# Nanobody substitutions against a sigma factor domain protein

Our target was a Spirosoma protein containing an RNA polymerase sigma factor 70 region 4 type 2 domain. The site was largely helical, with hydrophobic side chains lying among charged ones, notably arginines. All the structures and binding outcomes that follow were computed rather than measured.

Target sequence: MYQVADTISNDNRELLATEEPLALSEYSSVVRDGLRQLSVQRRLVFTLRSEQGLSNEEVAEKLQIPVSLVKTQYYNACRFLRDYLRQHAGVKAMLVVMTTFCN

Starting nanobody: EVQLVESGGGLVRAGGSLRLSCAASLRTFSGGDYAMGWFRQDPGKEREFVAAISWLLGTTSYPDSVKGRFTISKDNARNAVYLQMNNLKPEDTAVYYCAVDELGLLGLFPWDYWGQGTQVTVSS

A model of the two together, with the target as the first chain:
Amino acid sequence: MYQVADTISNDNRELLATEEPLALSEYSSVVRDGLRQLSVQRRLVFTLRSEQGLSNEEVAEKLQIPVSLVKTQYYNACRFLRDYLRQHAGVKAMLVVMTTFCN
Amino acid sequence: EVQLVESGGGLVRAGGSLRLSCAASLRTFSGGDYAMGWFRQDPGKEREFVAAISWLLGTTSYPDSVKGRFTISKDNARNAVYLQMNNLKPEDTAVYYCAVDELGLLGLFPWDYWGQGTQVTVSS
């Protein structure tokens, strides 16, 4: 199953078990829709930063682009996602997702 | 547009091993650190995540139920992933599905593309 971030939110019949945090799983569809609207490079930067363990410098090396561009692309991806989620899913969803991926 | 072909299922006694294979045959994935992996499903139950690997980073992920017993690996040249399943238990009996997600290992389900499944049966 999924084993990303856990939250304190209840995991309904499984409660707090195993999978993904209940709050994040609740918003998976709208988050996926938002991420697909990013440019190819911006989405790649976002996913590499969000897959634990990569710094801006590590992403820059992996993609062979300047670190400054990585920082800009990550900032813009997170800004877009914040605005998108606020518009399409509300402030609660935005806060949960942004805390998970863009802290 | 993406086809996933699983193989390697079968019947094995408890304590035994199997190796599943899955090849993506139609379209190469672009634009992300996409993920390939395995889910399994018992009749009447929801699909359970089993293992995944990200393509660019090679990051692997497993639930506690299989960690230490199952190992996922990839072959870049063949666009394929393999699941080595060791120390199999009767509770590992299920249909195993290969899957791909274009967003990578972000924990956002459901994934994008799915194979038809291969049966794994572990007898006690």
């Amino acid at each position: 199953m999924y084993q990303v971030a856990d939250t304190i939110s209840n995991d309904n019949r499984e409660l707090l078990a195993t999978e993904e945090p209940l709050a994040l799983s609740e918003y998976s569809s709208v988050v996926r829709d938002g991420l697909r609207q990013l440019s190819v490079q911006r989405r790649l930067v976002f996913t590499l930063r969000s897959e634990q363990g990569l710094s801006n410098e590590e992403v820059a090396e992996k993609l062979q682009i300047p670190v400054s561009l990585v920082k800009t692309q990550y900032y813009n991806a997170c800004r877009f996602l914040r605005d998108y989620l606020r518009q399409h899913a509300g402030v609660k969803a935005m806060l949960v997702v942004m805390t998970t991926f863009c802290n | 547009e993406v086809q996933l072909v699983e193989s390697g299922g079968g019947l094995v006694r408890a304590g035994g091993s199997l190796r599943l294979s899955c090849a993506a045959s139609l379209r190469t994935f672009s634009g992300g650190d996409y993920a390939m992996g395995w889910f399994r499903q018992d009749p009447g139950k929801e699909r359970e995540f089993v293992a995944a690997i990200s393509w660019l980073l090679g990051t692997t992920s497993y639930p506690d139920s299989v960690k230490g017993r199952f190992t996922i690996s990839k072959d870049n040249a063949r666009n394929a992933v393999y699941l080595q399943m060791n120390n199999l238990k009767p509770e590992d009996t299920a249909v195993y599905y290969c899957a791909v997600d274009e967003l990578g290992l972000l924990g956002l389900f459901p994934w994008d593309y799915w194979g038809q499944g291969t049966q794994v049966t572990v007898s006690s």

Residues are numbered sequentially along each chain, without an antibody scheme.

In the predicted starting complex, the nanobody's CDR3 loop gathered around target R32, CDR2 reached target K62, and CDR1 lay near target E51. Each mutant was built on the current lead, the best design up to that point.

## 1. L103Q

We begin in CDR3, where L103 rested against target R32 and L35. With glutamine there, the mutant ranked far worse than the starting design. No reliable pose emerged, but a polar amide was plausibly a poor partner for leucine and the hydrocarbon stem of arginine.

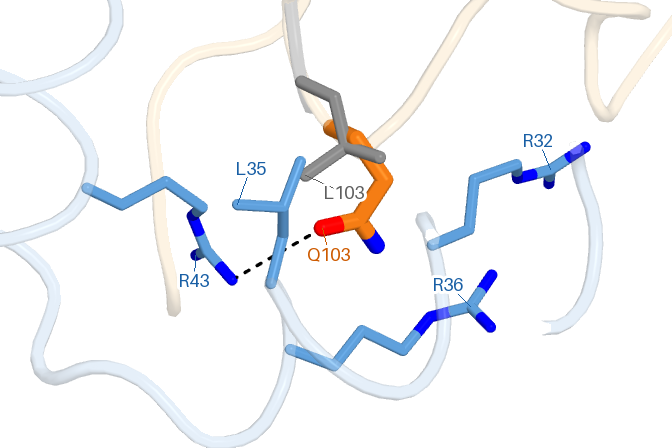
L103Q, with the old side chain in gray, the new in orange, and target R32, L35, R36 and R43 in blue. The close-ups each come from a single predicted structure, whose polar contacts are dashed; some don't hold up in repeat predictions, and the text doesn't count them.

## 2. L57F/L106F/W111Y

In CDR2, L57 touched target L48, L54 and K62. In CDR3, L106 met target S50 and F101, while W111 grazed target R32. The mutant underperformed the current lead in silico and could not be placed with confidence. The phenylalanines may have been too bulky, though no substitution was tested separately.

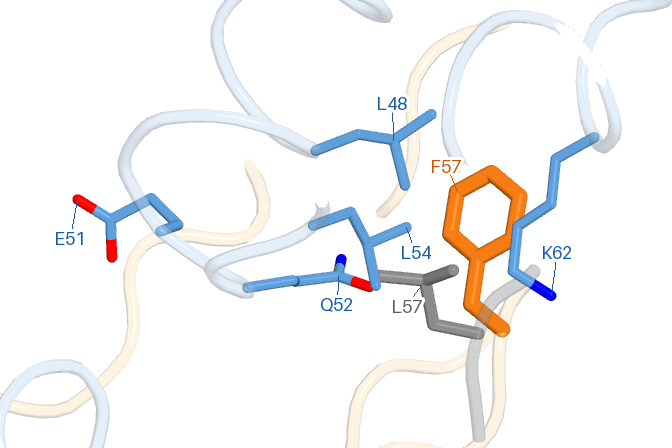
L57F beside target L48, L54 and K62.

## 3. D101S

Now consider D101 in CDR3, which formed a salt bridge with target R32. Serine made the modelled interaction much weaker. There was no dependable structure to inspect, but a short, neutral side chain could not have preserved that charge pairing.

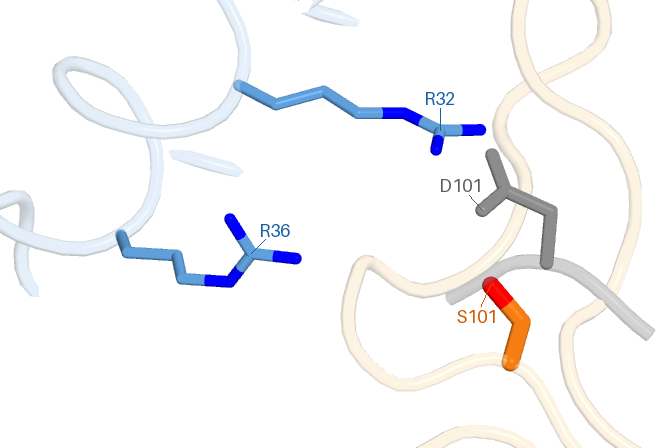
D101S near target R32 and R36.

## 4. G31W/L57N/D101Y/L108H

Here G31 in CDR1 brushed target V40, R43 and L44, L57 lay on target L48, L54 and K62, and D101 paired with target R32. L108 in CDR3 sat among target L24, S28, V31, R32 and F101.

This combination ranked far worse and gave no convincing pose. Loss of the acid, new bulk and polar groups replacing leucines could all have contributed.

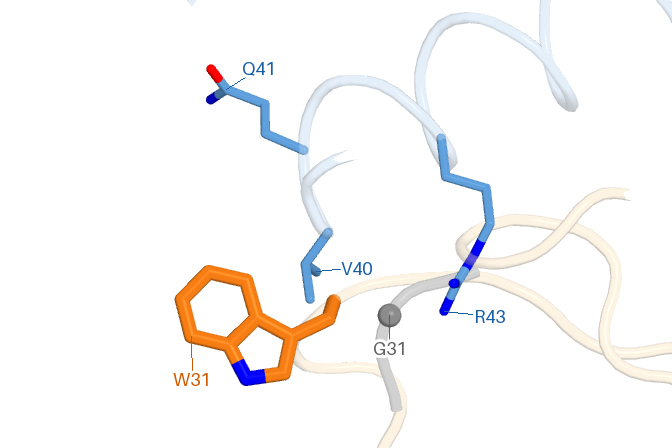
G31W, overlaid on the earlier pose, with target V40, Q41 and R43.

## 5. G107N

G107, in CDR3, only skimmed target S28. The asparagine mutant outperformed the starting design in silico and became the current lead.

The pose shifted, and the N107 backbone hydrogen-bonded to target E51. Binder S54 gained a hydrogen bond to target Q52, while binder L56 and L105 picked up target L44 and R32, respectively. Binder D33 escaped the like charge of target E51, although it lost target L48, and binder L103 lost target L35. The benefit probably came from this broader resettling.

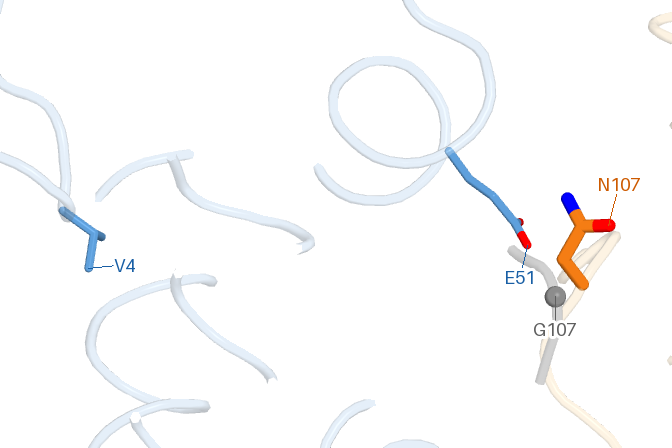
G107N with target V4 and E51.

## 6. G32L/L57F/L103I/D112T

G32 in CDR1 barely reached target V40, and L57 still covered target L48, L54 and K62. In CDR3, L103 now lay against target R32, R36 and R43, and D112 formed salt bridges with the first two.

The mutant was expected to be a much weaker binder. Its pose was uncertain, so the missing charge and altered side-chain shapes were only suspects.

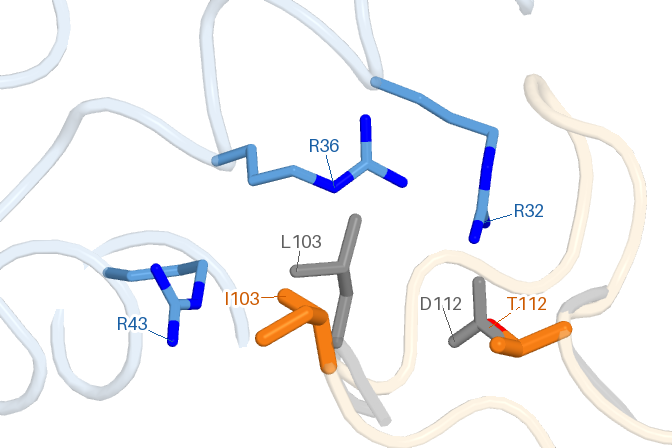
L103I and D112T, overlaid on the earlier pose, near target R32, R36 and R43.

## 7. S30D/L57V/L108F

S30 in CDR1 grazed target V40, and L57 contacted target L48, L54 and K62. L108 touched target L24, S28 and F101, with its backbone bonded to target R32. The modelled interaction got stronger, and all three substitutions were carried forward.

F108 kept the backbone bond and spread across target S28, V31, R32, E51 and F101. V57 retained only target L54, and D30 remained peripheral. Binder N107 added a hydrogen bond to target E51, while binder D112 lost its bridge to target R36. The ring's coverage may have helped, but its contribution was not isolated.

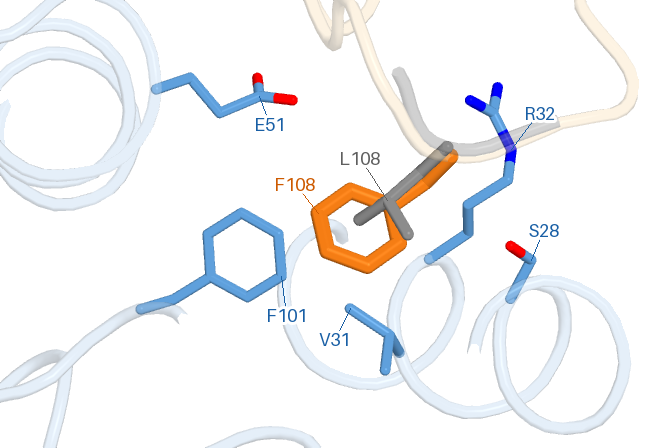
L108F, with the old binder laid onto the new pose, among target S28, V31, R32, E51 and F101.

## 8. L56A/V57R/L103A/F109M

In CDR2, L56 leaned on target L44 and K62, bonding to the latter through its backbone, and V57 met target L54. In CDR3, L103 touched target R36 and R43, while F109 skimmed target S28, S29 and R32.

In silico, this mutant badly underperformed the current lead, with no trustworthy pose. The alanines probably sacrificed packing, and arginine may have been repelled by target K62.

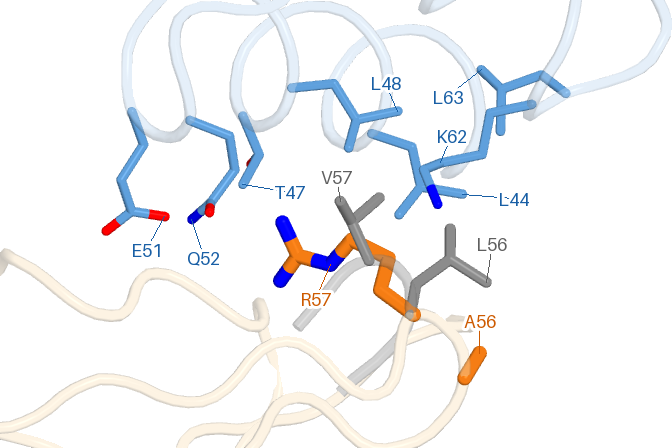
V57R and L56A near target L44, L48, K62 and L63.

## 9. S54Q

S54 in CDR2 hydrogen-bonded to target Q52. Lengthening it to glutamine gave a mutant that ranked worse.

The bond survived, but the pose moved. Binder L56 lost its packing against target L44 and K62, and binder V57 traded target L54 for L44. New contacts, from binder T59 to target K62 and binder L106 to target E51, apparently did not compensate. The longer side chain may have displaced its loop.

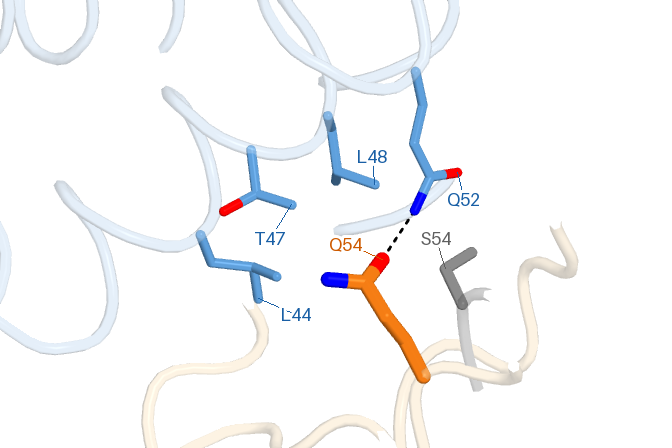
S54Q with target L44, T47, L48 and Q52.

## 10. F29S/F108L/F109G/W111Y

F29 in CDR1 had no lasting target contact, whereas F108 covered target S28, V31, R32, E51 and F101. F109 lightly touched target S28, S29 and R32, and W111 grazed that same arginine. This mutant was expected to be a stronger binder, and it became the current lead.

G109 made a backbone hydrogen bond to target S28, and L108 regained target L24. Binder S29 and Y111 made no steady contacts. Binder L106 settled against target E51, while N107 lost its extra bond there. Glycine may have let the backbone approach more closely, although the gain belonged to the whole set.

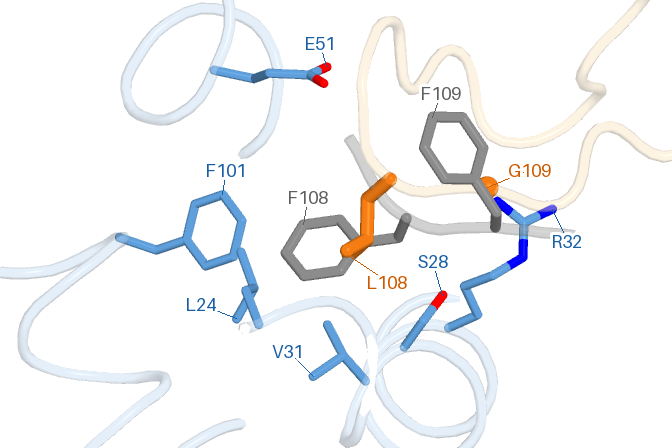
F108L and F109G beside target L24, S28, V31, R32 and F101.

## 11. L105R

L105 in CDR3 nestled against target R32 and L35. With arginine, the modelled interaction became far weaker, and no pose was well supported. The likely problem was a positive charge replacing hydrophobic packing right beside a target arginine.

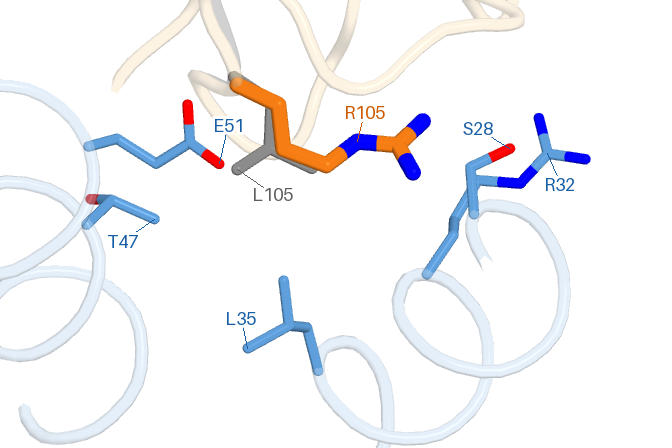
L105R near target R32, L35 and E51.

## 12. D101S/G104Y/P110V

Within CDR3, D101 held target R32 by a salt bridge and P110 held it by a backbone hydrogen bond. G104 brushed target T47, E51 and Q52.

The mutant ranked far worse and lacked a credible pose. D101S had already been costly alone in the starting design, so we cannot tell whether the other substitutions added harm.

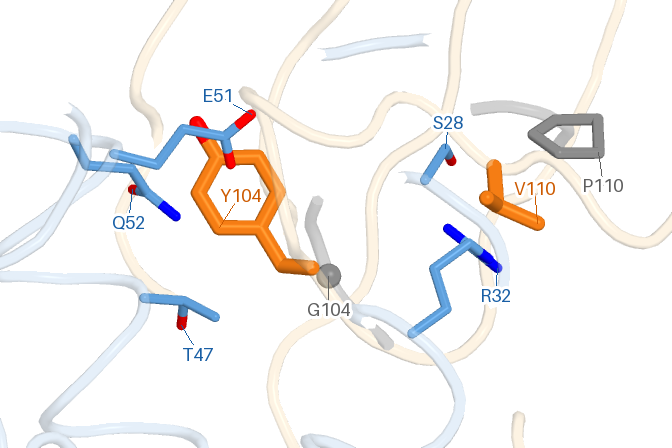
P110V and G104Y, overlaid on the earlier pose, with target S28, R32, T47, E51 and Q52.

## 13. L56I/L103V/P110R

L56 engaged target L44 and K62, L103 lay across target R32, R36 and R43, and the P110 backbone bonded to target R32. The result underperformed in silico by a wide margin.

I56 had no steady contact, and V103 exchanged target R43 for L35. R110 touched target R32 but brought like charge close to it and to R36. Binder positions 108 and 110 both lost their backbone bonds to that central arginine. Repulsion and lost contacts probably acted together.

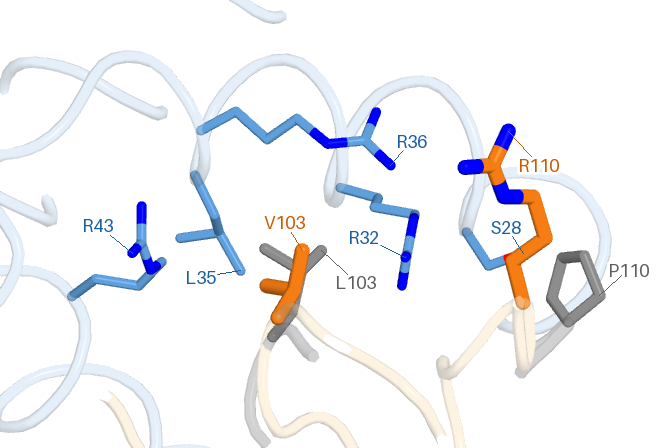
L103V and P110R among target R32, L35, R36 and R43.

## 14. D30S/N107I/G109D/Y111W

D30 grazed target V40, and Y111 had no stable partner. N107 and G109 made backbone bonds to target E51 and S28, respectively. This mutant was expected to bind much more weakly.

Yet both backbone bonds persisted, binder D33 gained a hydrogen bond to target Q52, and binder D112 regained its bridge to target R36. The contacts did not explain the outcome.

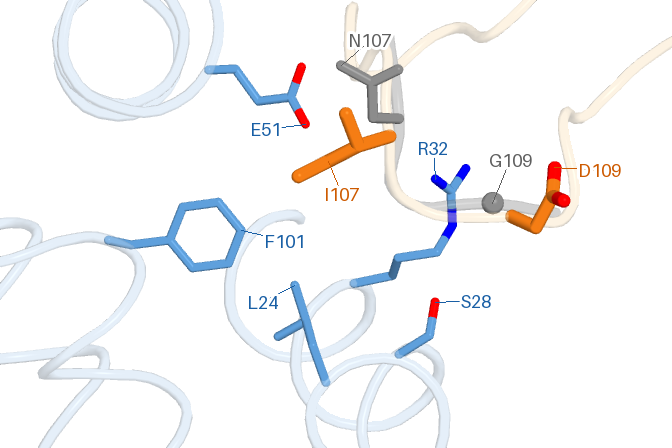
N107I and G109D with target S28, R32 and E51.

## 15. L106Y/L108F/P110R

L106 rested on target E51 and Q52, L108 on target L24, S28, V31 and F101, and P110 bonded to target R32. The modelled interaction weakened sharply.

Y106 lost packing against target E51, F108 lost target L24, and R110 again approached the positive charges of target R32 and R36. CDR2 lost hydrogen bonds to target Q52 and K62, although binder D30 gained a salt bridge to target R43. Since F108 had appeared in an earlier lead, R110 was a likelier culprit, though never tested alone.

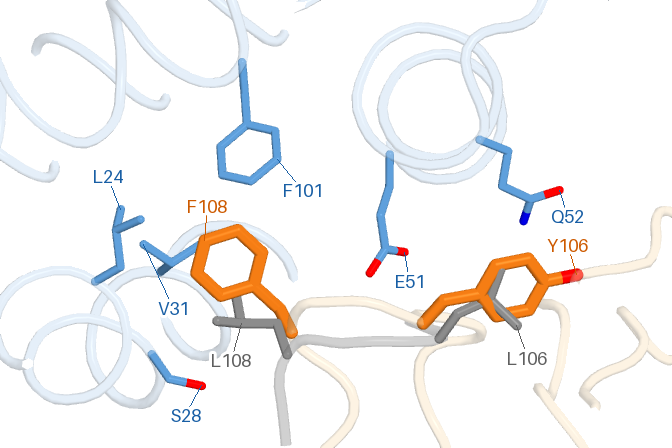
L108F and L106Y beside target L24, S28, V31, E51, Q52 and F101.

## 16. L103G

We return to L103, which spanned target R32, R36 and R43. Removing its side chain made the design rank far worse.

Glycine scarcely reached target R36 and R43. Binder D101 and D112 both gained salt bridges to target R36, suggesting that extra charge pairs could not replace the leucine's packing.

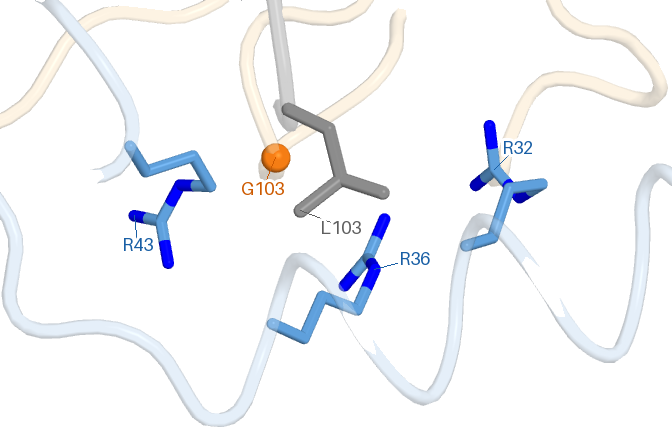
L103G near target R32, R36 and R43.

## What this target wants from a binder

The best design was mutant 10, which carried F29S/S30D/L57V/G107N/F109G/W111Y relative to the start. It ranked far better than the starting nanobody, and its interface was predicted with confidence.

Final sequence: EVQLVESGGGLVRAGGSLRLSCAASLRTSDGGDYAMGWFRQDPGKEREFVAAISWLVGTTSYPDSVKGRFTISKDNARNAVYLQMNNLKPEDTAVYYCAVDELGLLNLGPYDYWGQGTQVTVSS

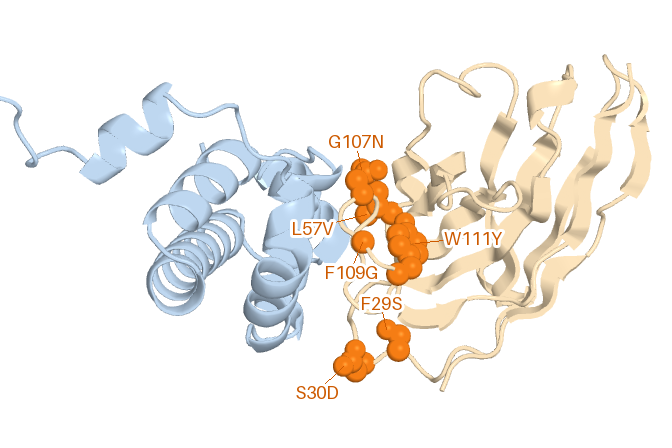
The final complex, with the target in pale blue, the binder in pale orange and side chains that differ from the start as orange spheres.

The predictions favored a CDR3 that surrounded target R32 with acids at 101 and 112, leucines at 103 and 105, and backbone hydrogen bonds from 108 and 110. Single substitutions supported D101, L103 and L105 most directly. Position 108 accommodated leucine or phenylalanine against the hydrophobic patch around target F101. Asparagine was favored over glycine at 107, facing target E51, and glycine at 109, facing target S28, belonged to a favorable combination.

In CDR2, the models favored a short polar serine at 54 beside target Q52. The best design also kept hydrophobic residues at 56 and 57 against target L44, L54 and K62.

The predictions argued against removing the acid at 101, making 103 polar or tiny, lengthening 54 to glutamine, and placing positive charge near the target's arginines, at 105 and probably at 110.